Scientist: The target is the broad specificity phosphatase PhoE from Flavobacterium.

Its sequence is: MMKKFCLIAILTIMQQLSAQNKETTVFLIRHAEKADNSSNPELSQAGIERALNWAKYFEKTPIDVFYTTMYRRTQQTCSAIATTKQKDIIFYKPEAMDLKKIISENEGKTIVIVGHSNTIPNYINKLLGEQKYSDIPESDFENLYVIKANNTKITSELIFPLN

The starting minibinder is: DDDRDRTAFLRDAFDLFFQYQQWQIRSIRARIRNVDDGDADEIEDLKEQMRSIKSNFKSMMKRFKKILKRRQKKDDDDDDDDDDDDD

Structure prediction before any mutation:
């Protein structure tokens, strides 16, 4: 009987330690190719195909929540990924976005954020407290930023998984 | 061949986009029903989100129809030369 209580106590402690050290994962991408240079363009044909390639890349990744802006290009990119996940999209305003707050509200979750070339790197740099990333060139749509955060550490990686 | 498989993939993706858009609209309508009386700003914000989602899907549908017509040739055997929504 004493061995059974010790095992239960060990499992309880391990469960508490796991909850305290839960890792939040954030995937950030720029919207896919736009059809024109109007104020609120939709995706081009190439942009639609890229958005669907993002959906294929994330197909087996559990995603808990999506964030994007209310522009056509970002909604279309984000919806392509969200289509099979049956999760809400939370809309944010670029000027009011706070990546640290999003992470703290989503501890232990996997998040996808679709945003803009001139904002995504700045949100990450502000989170890191350093100038790690420059603005995304207007011709680049392939960048995947991966943030992993827990109570004590934040790491960031730039990868190109669709290439 | 690869073009036929790609066309089928695009059709399946479009159907999923349609189902997801309908789900989004139902979700927002339910949220509107739960907003406290007198919070007109929140209700209007949610209505703006619905309008944005519907407009976005209409644009996506128009784009997808154009892509599918090019790949299938003669998708509309009836003459629709005066239909600007297909361009």
């Amino acid at each position: 009987m004493m061995k059974k209580f010790c095992l239960i106590a060990i499992l309880t402690i391990m469960q508490q330690l796991s909850a305290q050290n839960k890792e939040t994962t954030v995937f950030l991408i720029r919207h896919a190719e736009k059809a024109d240079n109007s104020s609120n363009p939709e995706l081009s044909q190439a942009g639609i195909e890229r958005a669907l390639n993002w959906a294929k890349y994330f197909e087996k990744t559990p995603i808990d929540v999506f964030y994007t802006t209310m522009y056509r290009r970002t909604q279309q990119t984000c919806s392509a990924i969200a289509t099979t996940k049956q999760k809400d999209i939370i809309f944010y305003k670029p000027e009011a976005m706070d990546l640290k707050k999003i992470i703290s509200e989503n501890e232990g979750k996997t998040i996808v954020i679709v945003g803009h070339s001139n904002t995504i790197p700045n949100y990450i740099n502000k989170l890191l407290g350093e100038q790690k990333y420059s603005d995304i060139p207007e011709s680049d749509f392939e960048n995947l930023y991966v943030i992993k955060a827990n109570n004590t550490k934040i790491t960031s990686e730039l990868i190109f998984p669709l290439n | 061949d690869d073009d036929r498989d790609r066309t089928a993939f695009l059709r399946d993706a479009f159907d999923l986009f349609f189902q997801y858009q309908q789900w989004q609209i139902r979700s927002i309508r339910a949220r509107i029903r739960n907003v406290d009386d007198g919070d007109a700003d929140e209700i209007e914000d949610l209505k703006e989100q619905m309008r944005s989602i519907k407009s976005n899907f209409k644009s996506m549908m128009k784009r997808f129809k154009k892509i599918l017509k090019r790949r299938q040739k003669k998708d509309d055997d009836d003459d629709d030369d005066d239909d600007d929504d297909d361009d």

All structures and outcomes here are computed predictions, with no binding measurements behind them.

The first candidate changes the binder's L to Y at position 16, in helix 1, where leucine rests against target T83. What happens?

Colleague: Predicted binding is unchanged, so the starting design remains the baseline. The tyrosine only grazes T83, while binder F9 shifts from target L52 to K56 and E59. The larger ring seems to find nothing extra to hold.

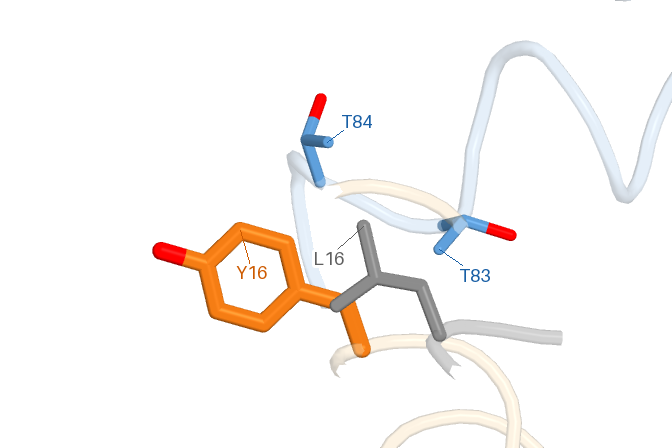
L to Y at position 16, with the old side chain in gray, the new one in orange, and target T83 and T84 in blue. Only one of the repeated predictions is pictured each time, with dashes for its possible hydrogen bonds; the text counts only contacts that most of the models share.

Scientist: In helix 2, binder Q49 lies against target F91. What about Q to L at position 49?

Colleague: That is predicted to weaken binding, and glutamine stays. The binder can no longer be placed reliably, so there are no contacts to explain why leucine, ordinarily a reasonable partner for an aromatic ring, fares poorly.

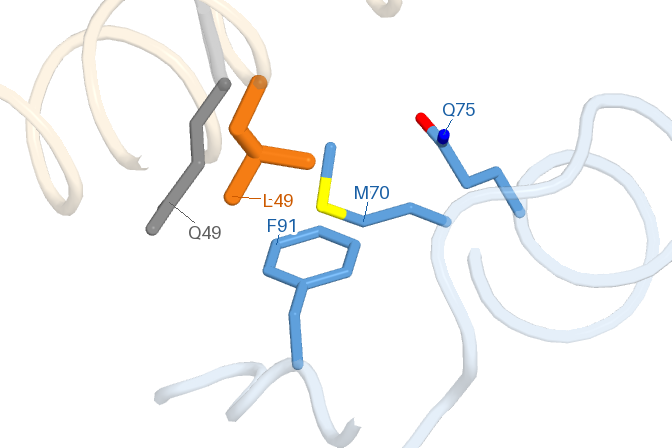
Q to L at position 49, with target M70, Q75 and F91.

Scientist: And Q to G at position 49, removing the side chain that meets target F91?

Colleague: The mutation is predicted to be neutral and is not kept. Glycine only brushes target M70 and F91, but binder E48 now leans on M70, and binder S52 hydrogen bonds to that methionine's backbone. These contacts may compensate for the missing side chain.

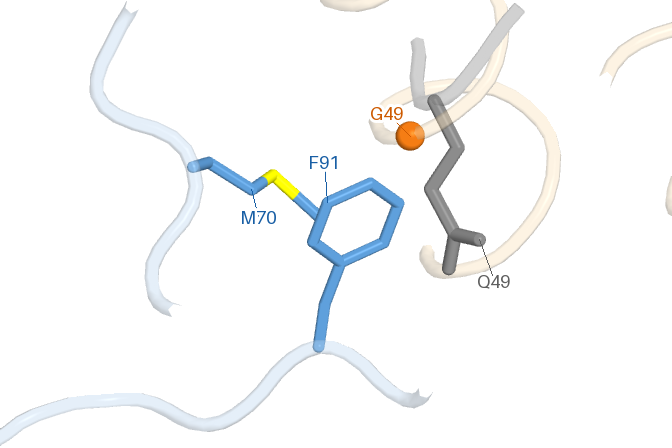
Q to G at position 49, with target M70 and F91.

Scientist: Binder R6, in helix 1, just reaches target E49. How does R to W at position 6 fare?

Colleague: It comes out behind in the prediction, so arginine is retained. No dependable arrangement of the complex emerges. Possibly a bulky, uncharged ring suits the neighborhood of that glutamate less than a flexible, positive side chain does.

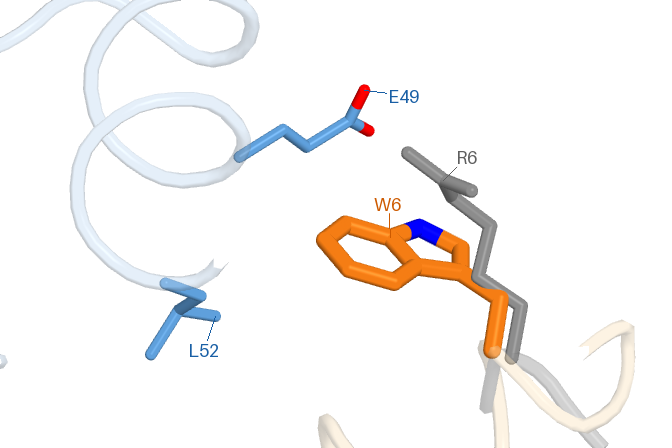
R to W at position 6, overlaid on the earlier design's pose, with target E49 and L52.

Scientist: Binder R63 forms a salt bridge with target E42 and sits against I48. What does R to L at position 63 do?

Colleague: The modelled interface improves, and this becomes the baseline. Leucine gives up the salt bridge but keeps the contact with I48, and binder N56 gains a hydrogen bond to target Q75. A compact hydrophobic group probably suits the isoleucine, while an exposed salt bridge often contributes little because water competes for both charges.

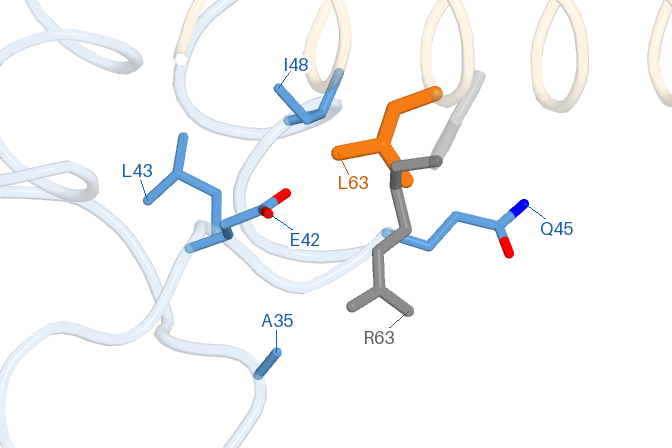
R to L at position 63, with target A35, E42, L43, Q45 and I48.

Scientist: Next door, binder F64 contacts target I48 and L52. What about F to H at position 64?

Colleague: Predicted binding is reduced, and the baseline keeps phenylalanine. Histidine makes no lasting contact with the target, and the contacts of helix 1 rearrange, with binder F17 leaving target T83. A polar ring is probably a poor match for this hydrophobic patch.

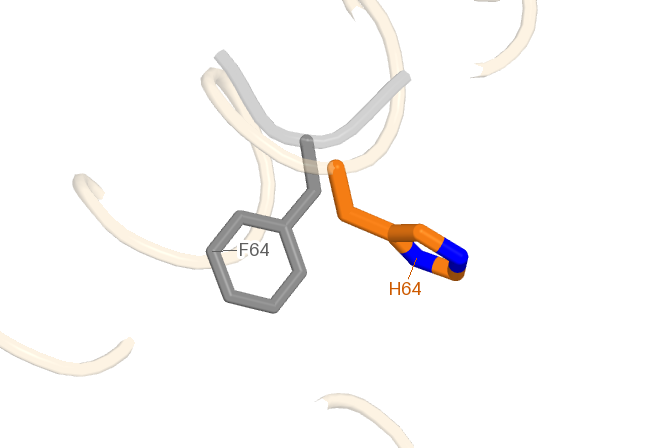
F to H at position 64, with the old binder overlaid on the new pose and no target residue near enough to draw.

Scientist: Binder I67 presses against target Q45 and I48. What follows from I to A at position 67?

Colleague: It is predicted to strengthen binding greatly, and it joins the baseline. Alanine only skims target Q45, I48, E49 and L52, and no contacts appear elsewhere. The contacts alone don't explain the gain, but a small side chain may let helix 2 settle more comfortably against that target helix.

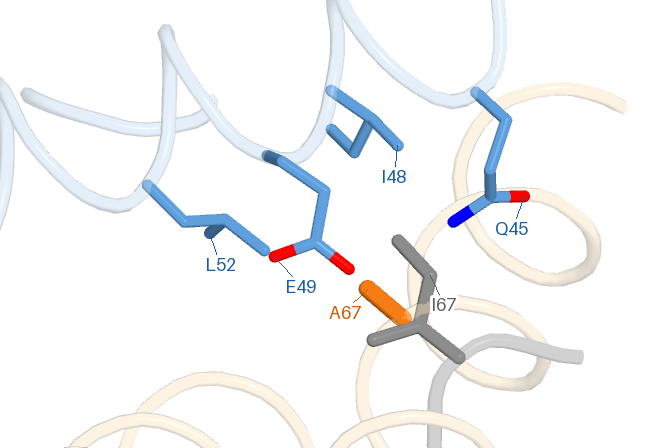
I to A at position 67, with target Q45, I48, E49 and L52.

Scientist: Binder Q24 makes glancing contact with target I89. What about Q to A at position 24?

Colleague: This candidate comes out far behind in the prediction and is dropped. The binder's placement becomes uncertain, and so faint an original contact doesn't account for so large a loss. A lightly engaged residue is not necessarily dispensable.

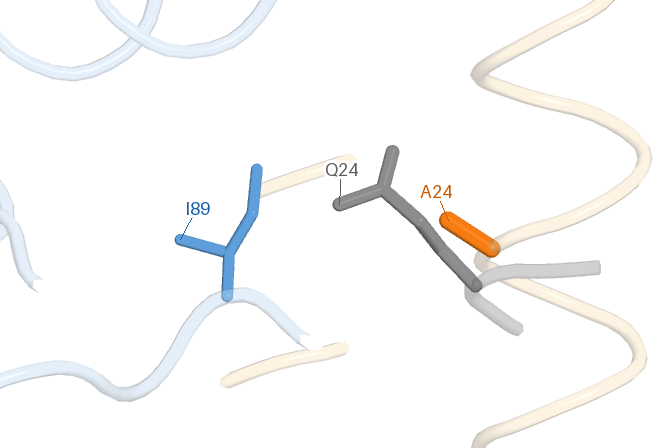
Q to A at position 24, with target I89.

Scientist: Binder R71 has a salt bridge to target E49. How does R to Q at position 71 turn out?

Colleague: It is predicted to be beneficial and is carried forward. Glutamine has no persistent target contact, but binder R6 now pairs with E49, and binder S59 hydrogen bonds to target Q76. One reading is that removing one arginine frees the glutamate for a better placed one.

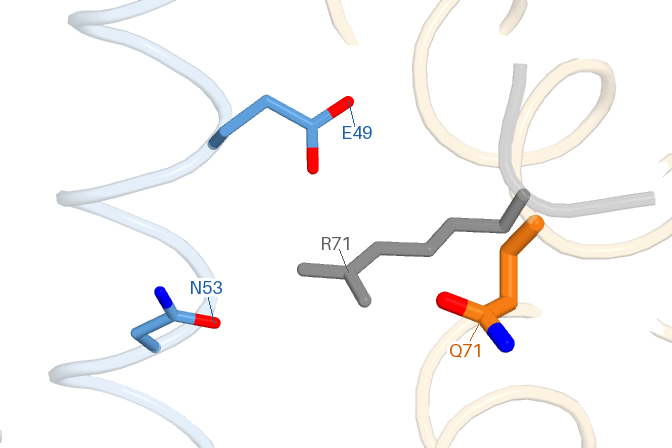
R to Q at position 71, with target E49 and N53.

Scientist: Binder A67 lightly touches target Q45, I48, E49 and L52. What happens with A to F at position 67?

Colleague: The modelled interface deteriorates sharply, so alanine stays. The prediction offers no trustworthy placement of the binder. Given the gain when isoleucine gives way to alanine, the likely problem is too little room for a ring between the helices.

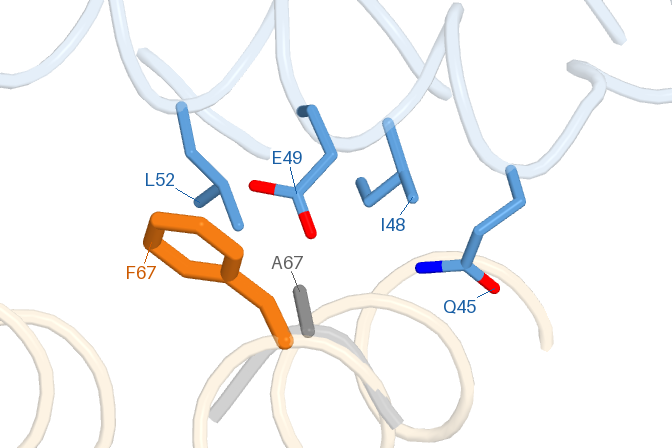
A to F at position 67, overlaid on the earlier design's pose, with target Q45, I48, E49 and L52.

Scientist: The next candidate combines Q to R at position 24 with F to L at position 64. In the baseline, the glutamine grazes target I89 and the phenylalanine rests on target L52. What is the result?

Colleague: Predicted binding is improved, and both mutations enter the baseline. Binder R24 now lies against I89, plausibly using the nonpolar stretch of its side chain, while binder L64 preserves the hydrophobic contact with L52 that histidine loses. Binder N56 also switches its hydrogen bond from target Q75 to Q76. Neither mutation appears alone, so the credit can't be divided.

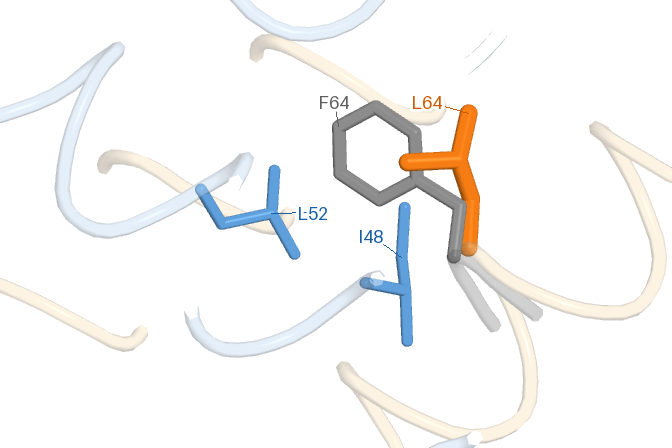
F to L at position 64, with target I48 and L52.

Scientist: What about Y to F at position 20 together with R to Y at position 24? Binder Y20 nestles among target A82, T83, Q86 and I89 and hydrogen bonds to the backbone of K87, while binder R24 contacts I89.

Colleague: The pair is predicted to be strongly deleterious, and neither is kept. Binder F20 retains most of the packing but loses Q86 and the bond to K87. Binder Y24 still meets I89 and adds a hydrogen bond to its backbone, while binder D5 loses a salt bridge to target K56. The missing hydroxyl at position 20 is a plausible cause, though either mutation could be responsible.

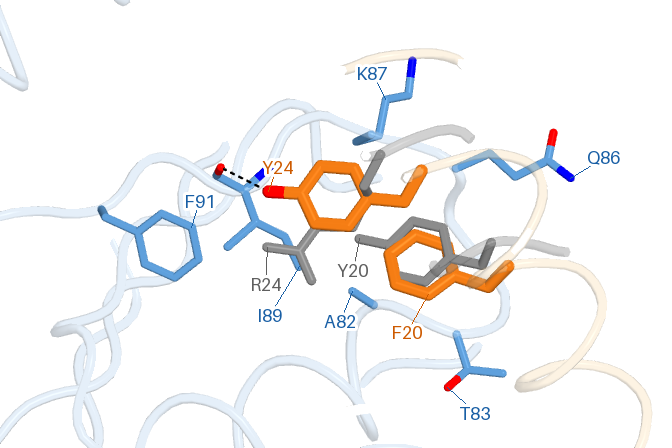
Y to F at position 20 and R to Y at position 24, with target A82, T83, Q86, K87, I89 and F91.

Scientist: Binder L16 now sits against target T84. What does L to K at position 16 do?

Colleague: It comes out level in the prediction, leaving the baseline as it is. Lysine makes only marginal contact with target T83 and Q86. Since tyrosine is tolerated too, this position probably lies at the rim, where side chain identity matters little.

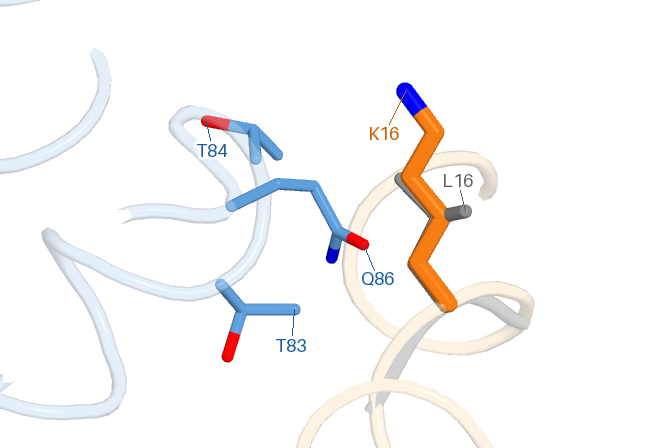
L to K at position 16, with target T83, T84 and Q86.

Scientist: Binder N56 lies against target Q76 and hydrogen bonds to it. How about N to T at position 56?

Colleague: Predicted binding is about the same, and asparagine remains. Threonine loses the hydrogen bond but touches target R72 as well as Q76. Elsewhere, binder S52 bonds to the backbone of target M70, and the backbone of binder L63 bonds to target Q45. The gains and losses may simply cancel.

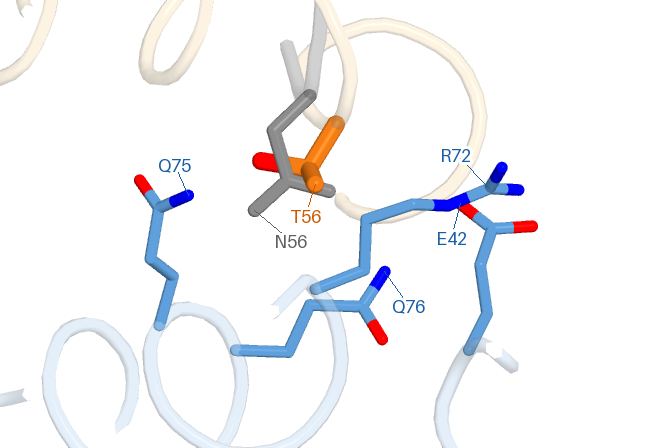
N to T at position 56, with target E42, R72, Q75 and Q76.

Scientist: Consider A to M at position 67 with R to A at position 70. The alanine skims target Q45, I48, E49 and L52, and the arginine contacts Q45 and forms a salt bridge with E49. What happens?

Colleague: Together they are predicted to weaken binding greatly, so both are discarded. Binder M67 presses on Q45, I48 and E49, while binder A70 has no stable partner. In helix 1, binder D5 and R6 lose their links to target K56 and N53, respectively. Crowding at position 67 would fit the other variants there, but the lost salt bridge at position 70 may also contribute.

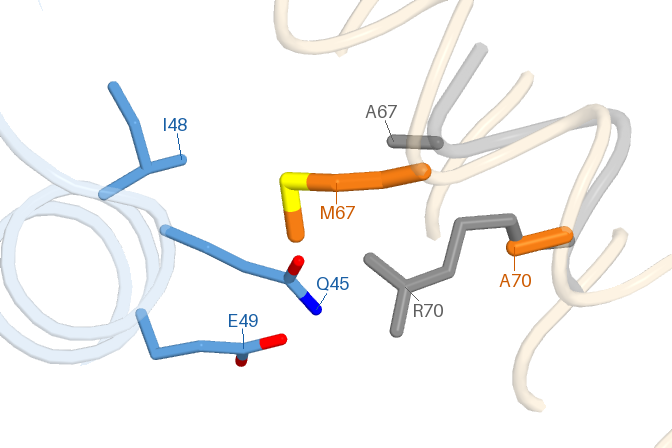
A to M at position 67 and R to A at position 70, with the old binder overlaid on the new pose and target Q45, I48 and E49.

Scientist: And R to K at position 70 alone, replacing the same arginine that meets target Q45 and E49?

Colleague: That is predicted to be neutral, and the baseline keeps arginine. Lysine lets go of Q45 but maintains the salt bridge with E49, which suggests that either positive side chain can serve here.

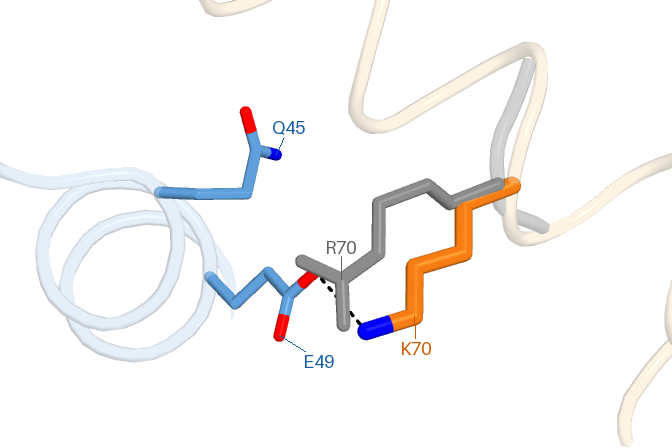
R to K at position 70, with target Q45 and E49.

Scientist: Which design is best overall?

Colleague: The current baseline, which comes out far ahead of the start in the prediction and has a confidently modelled interface. It carries Q to R at position 24, R to L at position 63, F to L at position 64, I to A at position 67 and R to Q at position 71.

Its sequence is: DDDRDRTAFLRDAFDLFFQYQQWRIRSIRARIRNVDDGDADEIEDLKEQMRSIKSNFKSMMKLLKKALKRQQKKDDDDDDDDDDDDD

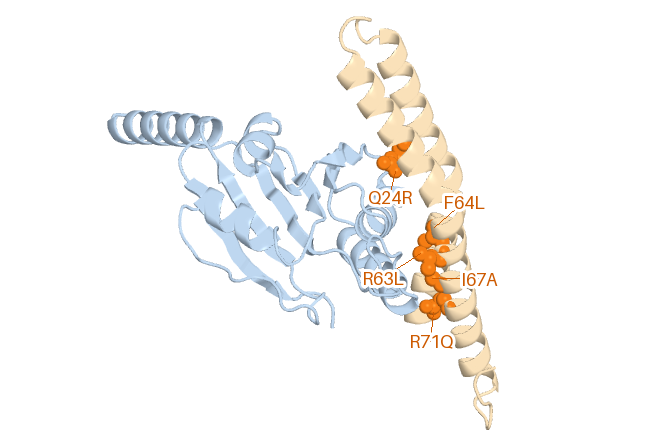
The whole final complex, with the target in pale blue, the binder in pale orange and the side chains that differ from the start as orange spheres.

Scientist: So what does this target want from a binder?

Colleague: Against target I48 and L52, the predictions favor hydrophobic side chains at binder positions 63 and 64, with leucine serving at both, and a small alanine at 67. Around that patch they favor complementary charges: binder R6 and a positive residue at 70 for target E49, and binder D5 for target K56. Binder position 71 does better with neutral glutamine than with another arginine.

Along the target stretch from A82 to I89, the favored binder has Y20, supplying both a ring and a hydrogen bond to the target backbone, supported by W23 and a long side chain at 24. Binder positions 16 and 56 appear more forgiving.

The predictions argue against bulk at binder position 67, histidine at 64, tryptophan at 6, leucine at 49, alanine at 24, and the pairing of phenylalanine at 20 with tyrosine at 24.